# Antibody Fv variants against a DUF1987 domain-containing protein

Target, a DUF1987 domain-containing protein from Crocinitomicaceae: MENLVIKGSDKTPHFNMQPNGNISFGGVSMPEDAADFYFRIIDWISDYYRNPSTKTDITVSFKYLNSSSSSMIFKIFHCLNNLHITGKTRVKCYWYYEKSDEMMKNYIERVMTYAEDIDFKVYPTDNILDAQAS

Starting antibody Fv: VH: EVQLVESGGGLVKPGGSLKLSCAASGFTFSDFDMSWVRQSPEKRLEWVAEVNQDGSEKYYPDTLTGRFTISRDNAKNTLYLEMTSLRSEDTAMYYCASNRNGREYWGQGTLVTVSA VL: DIVMTQSPSSLAVSVGEKVTMSCRSSQSIKEDAEFDDNLAWFQQKPGQSPKMLIYWADIRYSGVPDRFTGSGSGTDFTLTISSVQAEDLAVYYCKQGRPPSTFGGGTKLEIK

This is the structural model for those sequences.
């Protein structure tokens, strides 16, 4: 399977999805039709699920998620949690958010509660742009 | 543009056989699970067969197992349904459907009538 | 087999009204979902094949107007049309996707 690379914009997030298990995404997510934007990521994850790398490392750095994007991300983490449970891979997630963003902090806590088997490392940061650059 | 075009329907006597075909275009056929769904004259919908992306796994309801066989030819972008020992209750419009991660598209159907 | 029960069996409304219809499964469909509950809604207009409106309980299929909303989880699911249009005259079916897939009996929407 191939890499999936999506360049971000002012209104849509970036994605870098590698079959070796290195996965990163973030930025601003407010596409007009979230399902239409996210189905490529969904299909990629579904294909990865069948034959994953032995380690899966996910880096997340969202600056903003509208409610429809939040729903899609929630579904993605549900799938990744199920993948971890299969034992075919070990899923670990590094989630960066702006320290002052209480809404994002609360959202991350909901995702961690729902996807309870994933090993999450959550990092409040002063500048999310610096986290994206790393 | 996605298209699923069913063919092979017609009038058959009880105990007879038919083979339905579904020609697919406008998408990568081998990426999708494929199924057959039928609609009775009373408008009831019933799933009748499913086959995974490479054809290695096939699924049927218990009531139809042994009478209906689904298959796919990915080189020809074609799905098949072989029906044997047909009964009057098999009279229906037969639809071909594609599915990937919840997204499902249906053809226009082909009519099978089983009547003495 | 999971039995899908739709209600009401039919209803009639005027253009611009809100419509709500329900679909109930005989057992939870949540447990085996890869991404979410595998619950779909289909619209069948007169003389046409069924077309998908909603999948995974609440995700609109491509090209479906935002007046159509799916909701619910587990055993209780709802399709809502916020402002009915004349073109919405159809039978609406729900389907659960845990093998073996099963359909509800349909809800017929008529326009007064």
């Amino acid at each position: 399977m191939e890499n999936l690379v999506i360049k971000g914009s002012d209104k849509t997030p970036h994605f870098n999805m590698q079959p070796n298990g290195n996965i990163s995404f973030g930025g601003v997510s407010m596409p007009e039709d979230a399902a239409d934007f996210y189905f490529r990521i969904i299909d990629w994850i579904s294909d990865y699920y069948r034959n994953p790398s032995t380690k899966t490392d996910i880096t997340v750095s969202f600056k903003y998620l509208n409610s429809s994007s939040s729903s899609m991300i929630f579904k993605i983490f549900h799938c990744l949690n199920n993948l971890h449970i299969t034992g075919k891979t070990r899923v670990k997630c590094y989630w960066y958010y702006e320290k002052s963003d209480e809404m994002m902090k609360n959202y991350i806590e909901r995702v961690m509660t729902y996807a309870e088997d994933i090993d999450f490392k959550v990092y409040p940061t002063d500048n999310i742009l610096d986290a994206q650059a790393s | 543009e996605v298209q699923l075009v069913e063919s092979g329907g017609g009038l058959v006597k009880p105990g007879g056989s038919l083979k339905l075909s579904c020609a697919a275009s406008g998408f990568t056929f081998s990426d999708f699970d494929m199924s057959w769904v039928r609609q009775s004259p009373e408008k009831r919908l019933e799933w009748v067969a499913e086959v995974n992306q490479d054809g290695s796994e096939k699924y049927y309801p218990d009531t139809l197992t042994g009478r209906f066989t689904i298959s796919r030819d990915n080189a020809k972008n074609t799905l098949y349904l072989e029906m044997t020992s047909l009964r009057s209750e098999d009279t229906a419009m037969y639809y071909c459907a594609s599915n990937r991660n919840g997204r499902e598209y249906w053809g226009q159907g082909t009519l099978v009538t089983v009547s003495a | 087999d999971i039995v899908m029960t739709q209600s009401p069996s039919s209803l009639a409304v005027s253009v611009g009204e809100k419509v709500t219809m329900s679909c109930r499964s005989s057992q939870s469909i949540k447990e085996d979902a890869e991404f979410d509950d595998n619950l779909a809604w289909f619209q069948q207009k007169p003389g046409q094949s069924p077309k998908m409106l909603i999948y995974w309980a609440d995700i609109r299929y491509s090209g479906v107007p935002d007046r159509f909303t799916g909701s619910g989880s587990g055993t209780d699911f709802t399709l809502t049309i916020s402002s009915v249009q004349a073109e919405d005259l159809a039978v609406y079916y729900c389907k659960q996707g845990r093998p073996p897939s099963t359909f509800g009996g349909g809800t017929k929407l008529e326009i007064k």

The site was a mostly helical face of the target. Hydrophobic F39, I42, I45 and C79 lay among acidic D43 and D47 and polar or basic S46, K75, H78 and N82. Binder residues carry H: for the heavy chain or L: for the light chain, while target residues have no prefix. Numbering runs sequentially along each chain and follows no antibody scheme.

In the starting design, CDR-H3 met the acidic patch through H:R100, H:N101 and H:R103. CDR-L1 set L:F35 against the hydrophobic residues, and K75 was held by L:D36 together with L:W56, L:D58 and L:I59 of CDR-L2. Every structure and effect on binding described here came from computation, not experiment. Each variant was built on the current lead, initially the starting design, and compared with it.

Variant 1. H:R100V was paired with L:F35M. The arginine had formed salt bridges with D43 and D47, and the phenylalanine had rested against I42, I45, S46 and C79. Computed binding fell sharply, and the model could not place the antibody reliably. Valine cannot pair with an acid and methionine lacks a flat ring, so either edit could have been responsible.

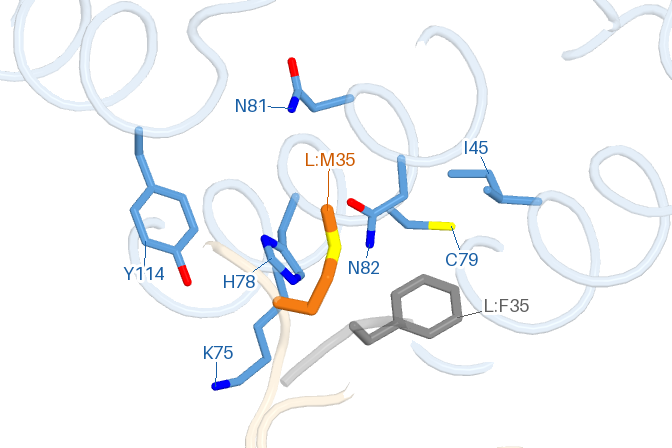
L:F35M overlaid on the earlier pose near I45, K75, H78 and C79, with the old side chain in gray, the new one in orange and target residues in blue. The close-ups each come from a single predicted structure, whose polar contacts are dashed; some don't hold up in repeat predictions, and the text doesn't count them.

Variant 2. The edits were H:R100Q, at the arginine bridging D43 and D47, and L:Y55K, at a framework tyrosine that only grazed A35. The modelled interface deteriorated badly. No dependable binding geometry emerged. Glutamine can donate hydrogen bonds but has no charge to offer the acids, a plausible cost, though the lysine may also have disturbed the framework beside CDR-L2.

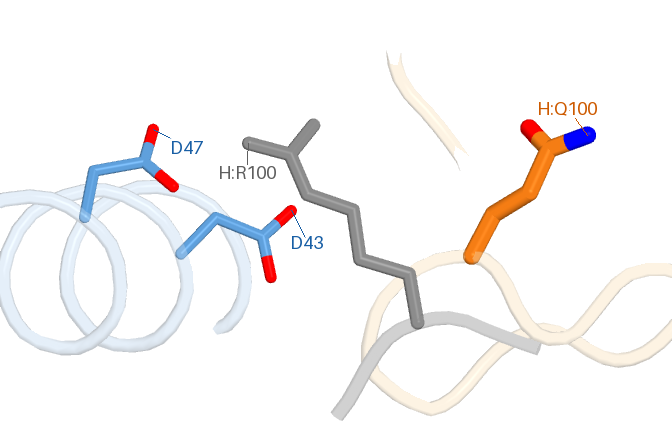
H:R100Q overlaid on the earlier pose, with target D43 and D47.

Variant 3. H:N101S came with L:F35Y. The asparagine had lain against I42 and hydrogen-bonded to D43 and S46, next to the patch covered by the phenylalanine. This variant was expected to be a much weaker binder. Serine kept only the bond to D43, tyrosine packed only on C79, and L:D36 stopped packing against K75. Serine was probably too short to span both partners, and the tyrosine hydroxyl may have fitted poorly in a hydrophobic patch.

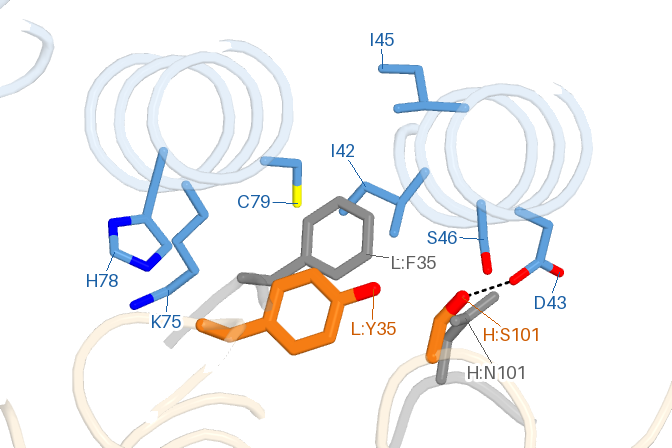
L:F35Y and H:N101S, with target I42, D43, I45, S46 and C79.

Variant 4. L:A33G removed a methyl group from a CDR-L1 residue whose backbone hydrogen-bonded to H78 and N82. The modelled interaction got stronger, and this became the current lead. Glycine itself hardly met those two residues, but its neighbors gained packing: L:E31 on H78, L:E34 on Y49 and L:F35 on K75. The extra backbone freedom likely let the loop settle more closely on the target.

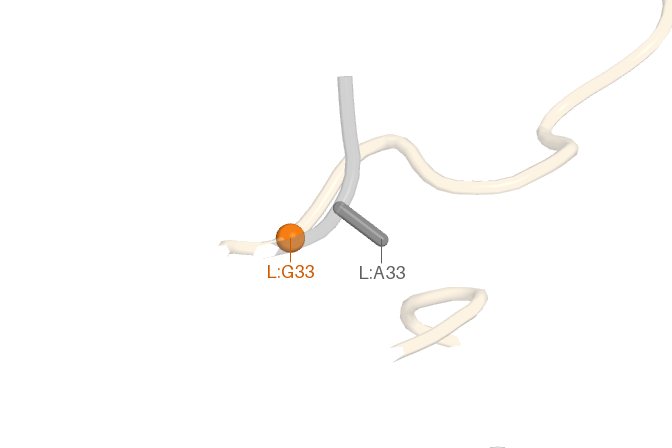
L:A33G, with no target residue near enough to be drawn.

Variant 5. H:N101S, at the asparagine contacting I42, D43 and S46, was combined with L:G33P, at the glycine skirting H78 and N82. Together they were predicted to weaken binding greatly, and the antibody's position became uncertain. Proline restricts the backbone and has no amide hydrogen, which may have undone the loop's fit. The serine had already appeared in a much poorer variant, however, so proline could not be singled out.

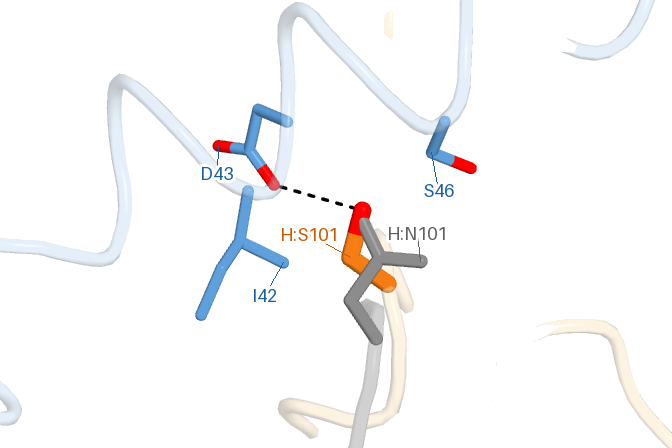
H:N101S, with target I42, D43 and S46.

Variant 6. L:W56A replaced the CDR-L2 tryptophan that lay against I42 and K75. Computed binding dropped steeply. Alanine scarcely reached K75, H:N101 lost its packing on I42 and its hydrogen bond to S46, and L:E31 left H78. New contacts with S46 and N82 did not compensate. The large ring apparently both covered hydrophobic surface and helped position the surrounding loops.

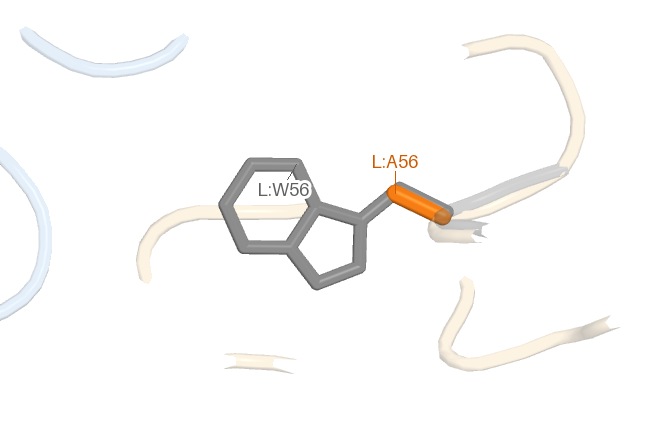
L:W56A with the old binder overlaid on the new pose, and no target residue close enough to show.

Variant 7. L:E31D shortened a glutamate resting on H78, while L:D36W replaced an aspartate that packed and formed a salt bridge with K75. The modelled interaction became far weaker, with no trustworthy docking arrangement. Tryptophan may have been too bulky for the space beside K75, or the shorter acid may have fallen away from H78. The pair did not separate these possibilities.

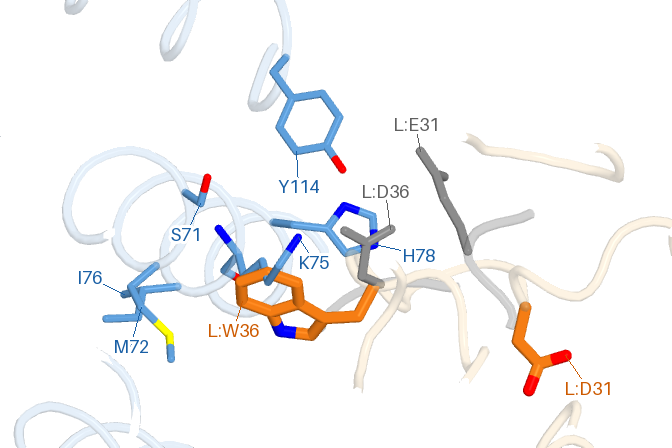
L:D36W and L:E31D overlaid on the earlier pose, with target residues including M72, K75 and H78.

Variant 8. L:Y61R and L:S62D changed the edge of CDR-L2, where the tyrosine brushed A35 and the serine lay loosely beside D33, A35 and D36. A much weaker binder was predicted, and its placement was unresolved. Such slight original contacts did not explain the loss. One possibility was repulsion between the new aspartate and the target's D33 and D36.

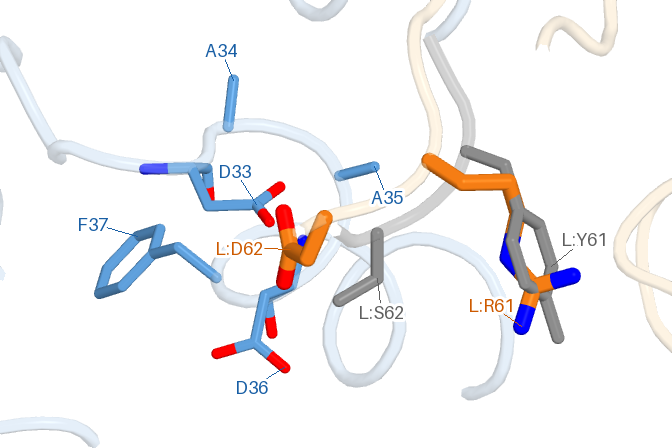
L:S62D and L:Y61R overlaid on the earlier pose, with target D33, A35 and D36.

Variant 9. H:N101L and L:W56F altered two residues that shared I42, the asparagine also bonding to D43 and S46 and the tryptophan also touching K75. The modelled interface deteriorated severely, leaving no credible pose. Leucine is close to asparagine in size but cannot make its side-chain hydrogen bonds, and phenylalanine covers less area than tryptophan. Hydrophobic character alone seemed insufficient for this pair of positions.

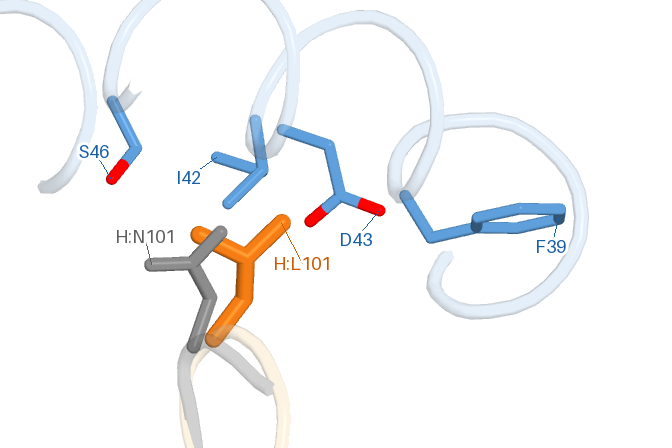
H:N101L overlaid on the earlier pose, with target F39, I42, D43 and S46.

Variant 10. H:R100H, at the partner of D43 and D47, was joined by L:E34M. That glutamate had hydrogen-bonded to S46, packed on Y49 and bonded to N82 through its backbone. Computed binding went down by a wide margin. Methionine kept the backbone bond and packed on I45, S46, Y49 and C79, but histidine made only glancing contact with D43. Elsewhere, packing on I42, K75 and H78 was lost, although L:D36 gained a hydrogen bond to H78 and L:S62 met D36. The missing salt bridges were a likely cause, since histidine is short and mostly neutral, and all three replacements of H:R100 had removed its charge.

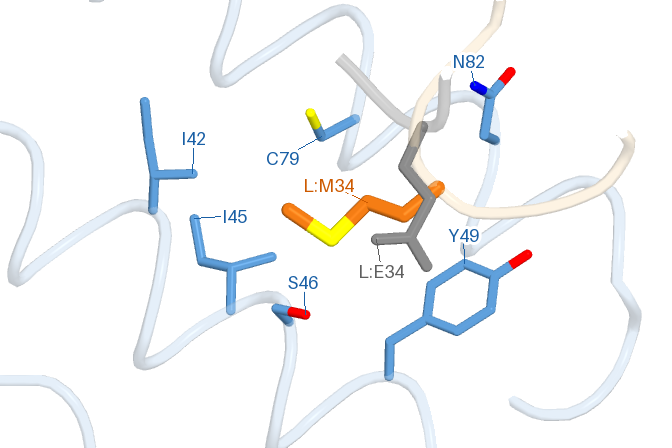
L:E34M, with target I45, S46, Y49, C79 and N82.

Variant 11. H:N101R lengthened the residue nestled among I42, D43 and S46, and L:E34Q neutralized the glutamate contacting S46, Y49 and N82. The pair was predicted to weaken binding substantially. The model did not settle on a bound arrangement. Although arginine might seem suited to D43, it may have been too large here, and H:R100 and H:R103 already engaged that acid. The glutamine's own effect remained unknown.

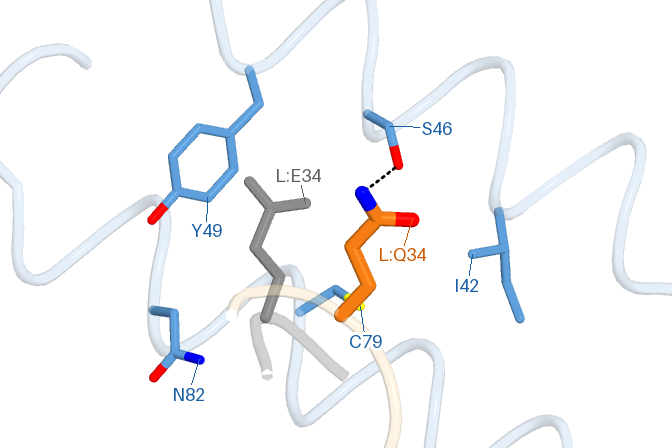
L:E34Q, with target S46, Y49, C79 and N82.

Variant 12. L:I59K changed a CDR-L2 isoleucine that sat against M72 and K75. The modelled interaction got much weaker, and the complex could no longer be predicted with confidence. This single edit exchanged a branched hydrophobic side chain for a positive one beside a target lysine. Lost packing and charge repulsion were both likely contributors.

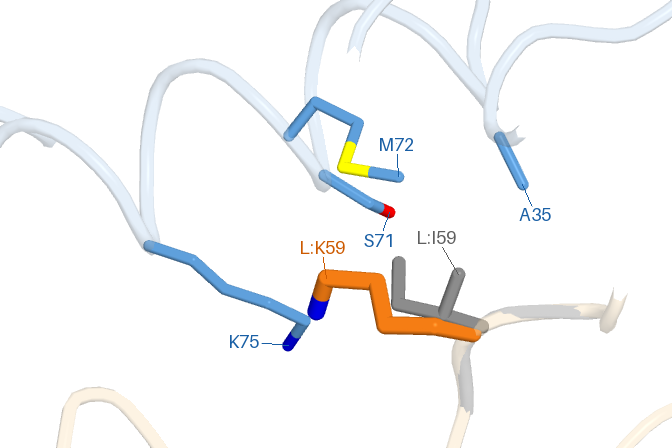
L:I59K overlaid on the earlier pose, with target S71, M72 and K75.

Variant 13. H:Q53E added a negative charge in CDR-H2, where glutamine had only just reached R50, and L:D36G removed the aspartate paired with K75. The modelled interface improved, and both edits were carried forward. The glutamate formed a salt bridge with R50, and the glycine backbone hydrogen-bonded to H78. L:W56 gained a backbone bond with K75 and L:I59 packed on S71, while L:E34 lost its backbone bond to N82. The new charge pair, a more flexible loop or both may have helped. Losing the aspartate was tolerated in this combination, perhaps because L:D58 also paired with K75.

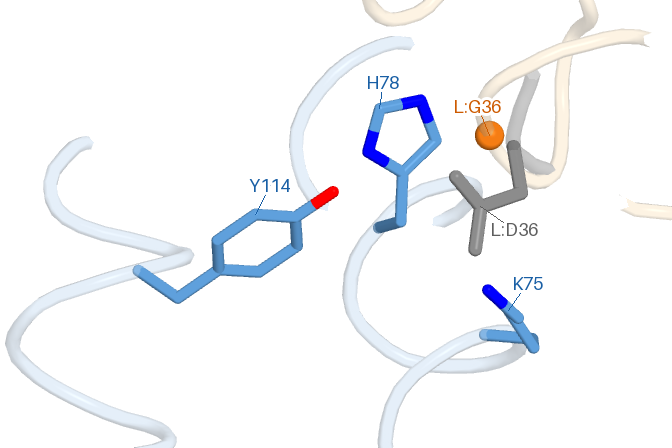
L:D36G, with target K75, H78 and Y114.

Variant 14. L:E34R reversed the charge of a residue then packing on Y49 and C79, and L:Y61A trimmed the tyrosine at the fringe of A35. Computed binding went up, making this the current lead. Arginine kept that packing, hydrogen-bonded to the side chain and backbone of S46, and restored the backbone bond to N82. Alanine stayed marginal to A35, and L:G36 lost its bond to H78. Arginine's reach and hydrogen-bond donors may have outweighed its closeness to the like-charged R50, though the alanine could also have contributed.

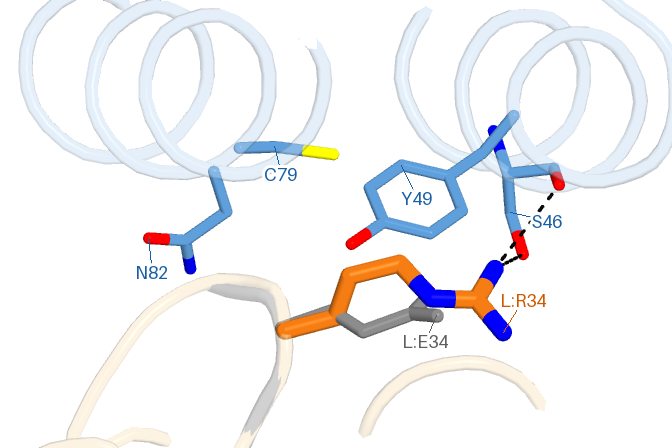
L:E34R, with target S46, Y49, C79 and N82.

Variant 15. L:F35L replaced the ring that now contacted I42, I45, S46, K75 and C79. The result was expected to be a far weaker binder. Leucine retained I42, K75 and C79 and added a backbone bond with K75, but no longer reached I45 or S46. H:N101 came off I42, and both it and L:R34 lost a hydrogen bond to S46. New backbone bonds from CDR-L1 to Y49 and N82 did not make up the difference. The ring probably filled the patch in a way that also aligned its polar neighbors.

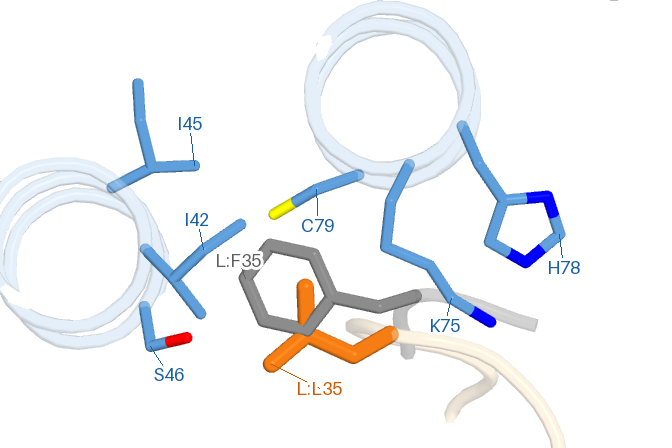
L:F35L, with target I42, I45, S46, K75 and C79.

Variant 16. L:F35Y added a hydroxyl to the same ring, and L:G36R enlarged a glycine in faint contact with H78. The modelled interface deteriorated markedly, and no reliable pose was found. As in variant 3, the hydroxyl may have suited the patch poorly. Arginine could also have crowded the loop or been repelled by K75.

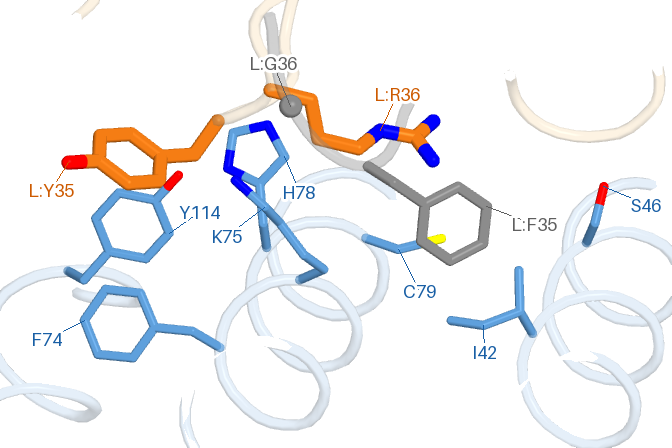
L:F35Y and L:G36R overlaid on the earlier pose, with target I42, S46, K75, H78 and C79.

The best design overall was variant 14, carrying H:Q53E, L:A33G, L:E34R, L:D36G and L:Y61A. It was predicted to bind far more strongly than the starting design, and its interface was modelled with confidence. At the edge of the site, L:S62 and the backbone of L:G63 also hydrogen-bonded to D33.

Final sequence: VH: EVQLVESGGGLVKPGGSLKLSCAASGFTFSDFDMSWVRQSPEKRLEWVAEVNEDGSEKYYPDTLTGRFTISRDNAKNTLYLEMTSLRSEDTAMYYCASNRNGREYWGQGTLVTVSA VL: DIVMTQSPSSLAVSVGEKVTMSCRSSQSIKEDGRFGDNLAWFQQKPGQSPKMLIYWADIRASGVPDRFTGSGSGTDFTLTISSVQAEDLAVYYCKQGRPPSTFGGGTKLEIK

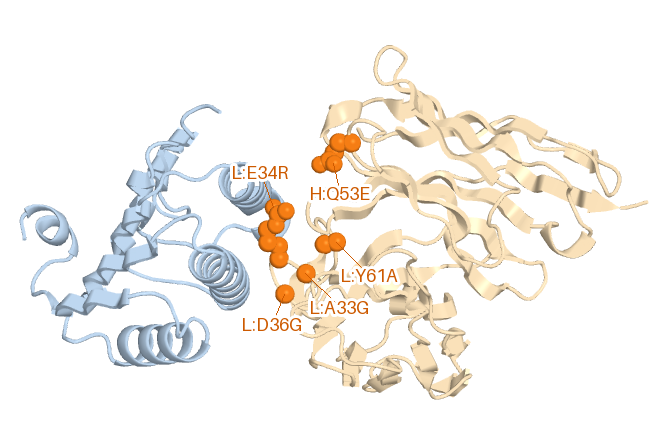
The whole final complex, with the target in pale blue, the binder in pale orange and side chains that differ from the start as orange spheres.

The predictions favored a hydrophobic core of phenylalanine at L:35, tryptophan at L:56 and isoleucine at L:59, covering I42, I45, M72, C79 and the side chain of K75. Single edits supported each of these. Around that core they favored complementary charges: arginines at H:100 and H:103 for D43 and D47, aspartate at L:58 for K75, and glutamate at H:53 for R50. Asparagine at H:101 and arginine at L:34 supplied hydrogen bonds around S46. Glycine was favored at L:33 and accompanied a gain at L:36. Among these surrounding positions, only L:33 was tested alone, and H:103 and L:58 were never varied.

The predictions argued against shrinking the aromatic side chains at L:35 and L:56 or putting lysine at L:59. With less certainty, because the edits came in pairs, they also disfavored losing the charge at H:100, replacing H:N101, adding a hydroxyl at L:35, and placing proline at L:33, a bulky residue at L:36 or an acid at L:62.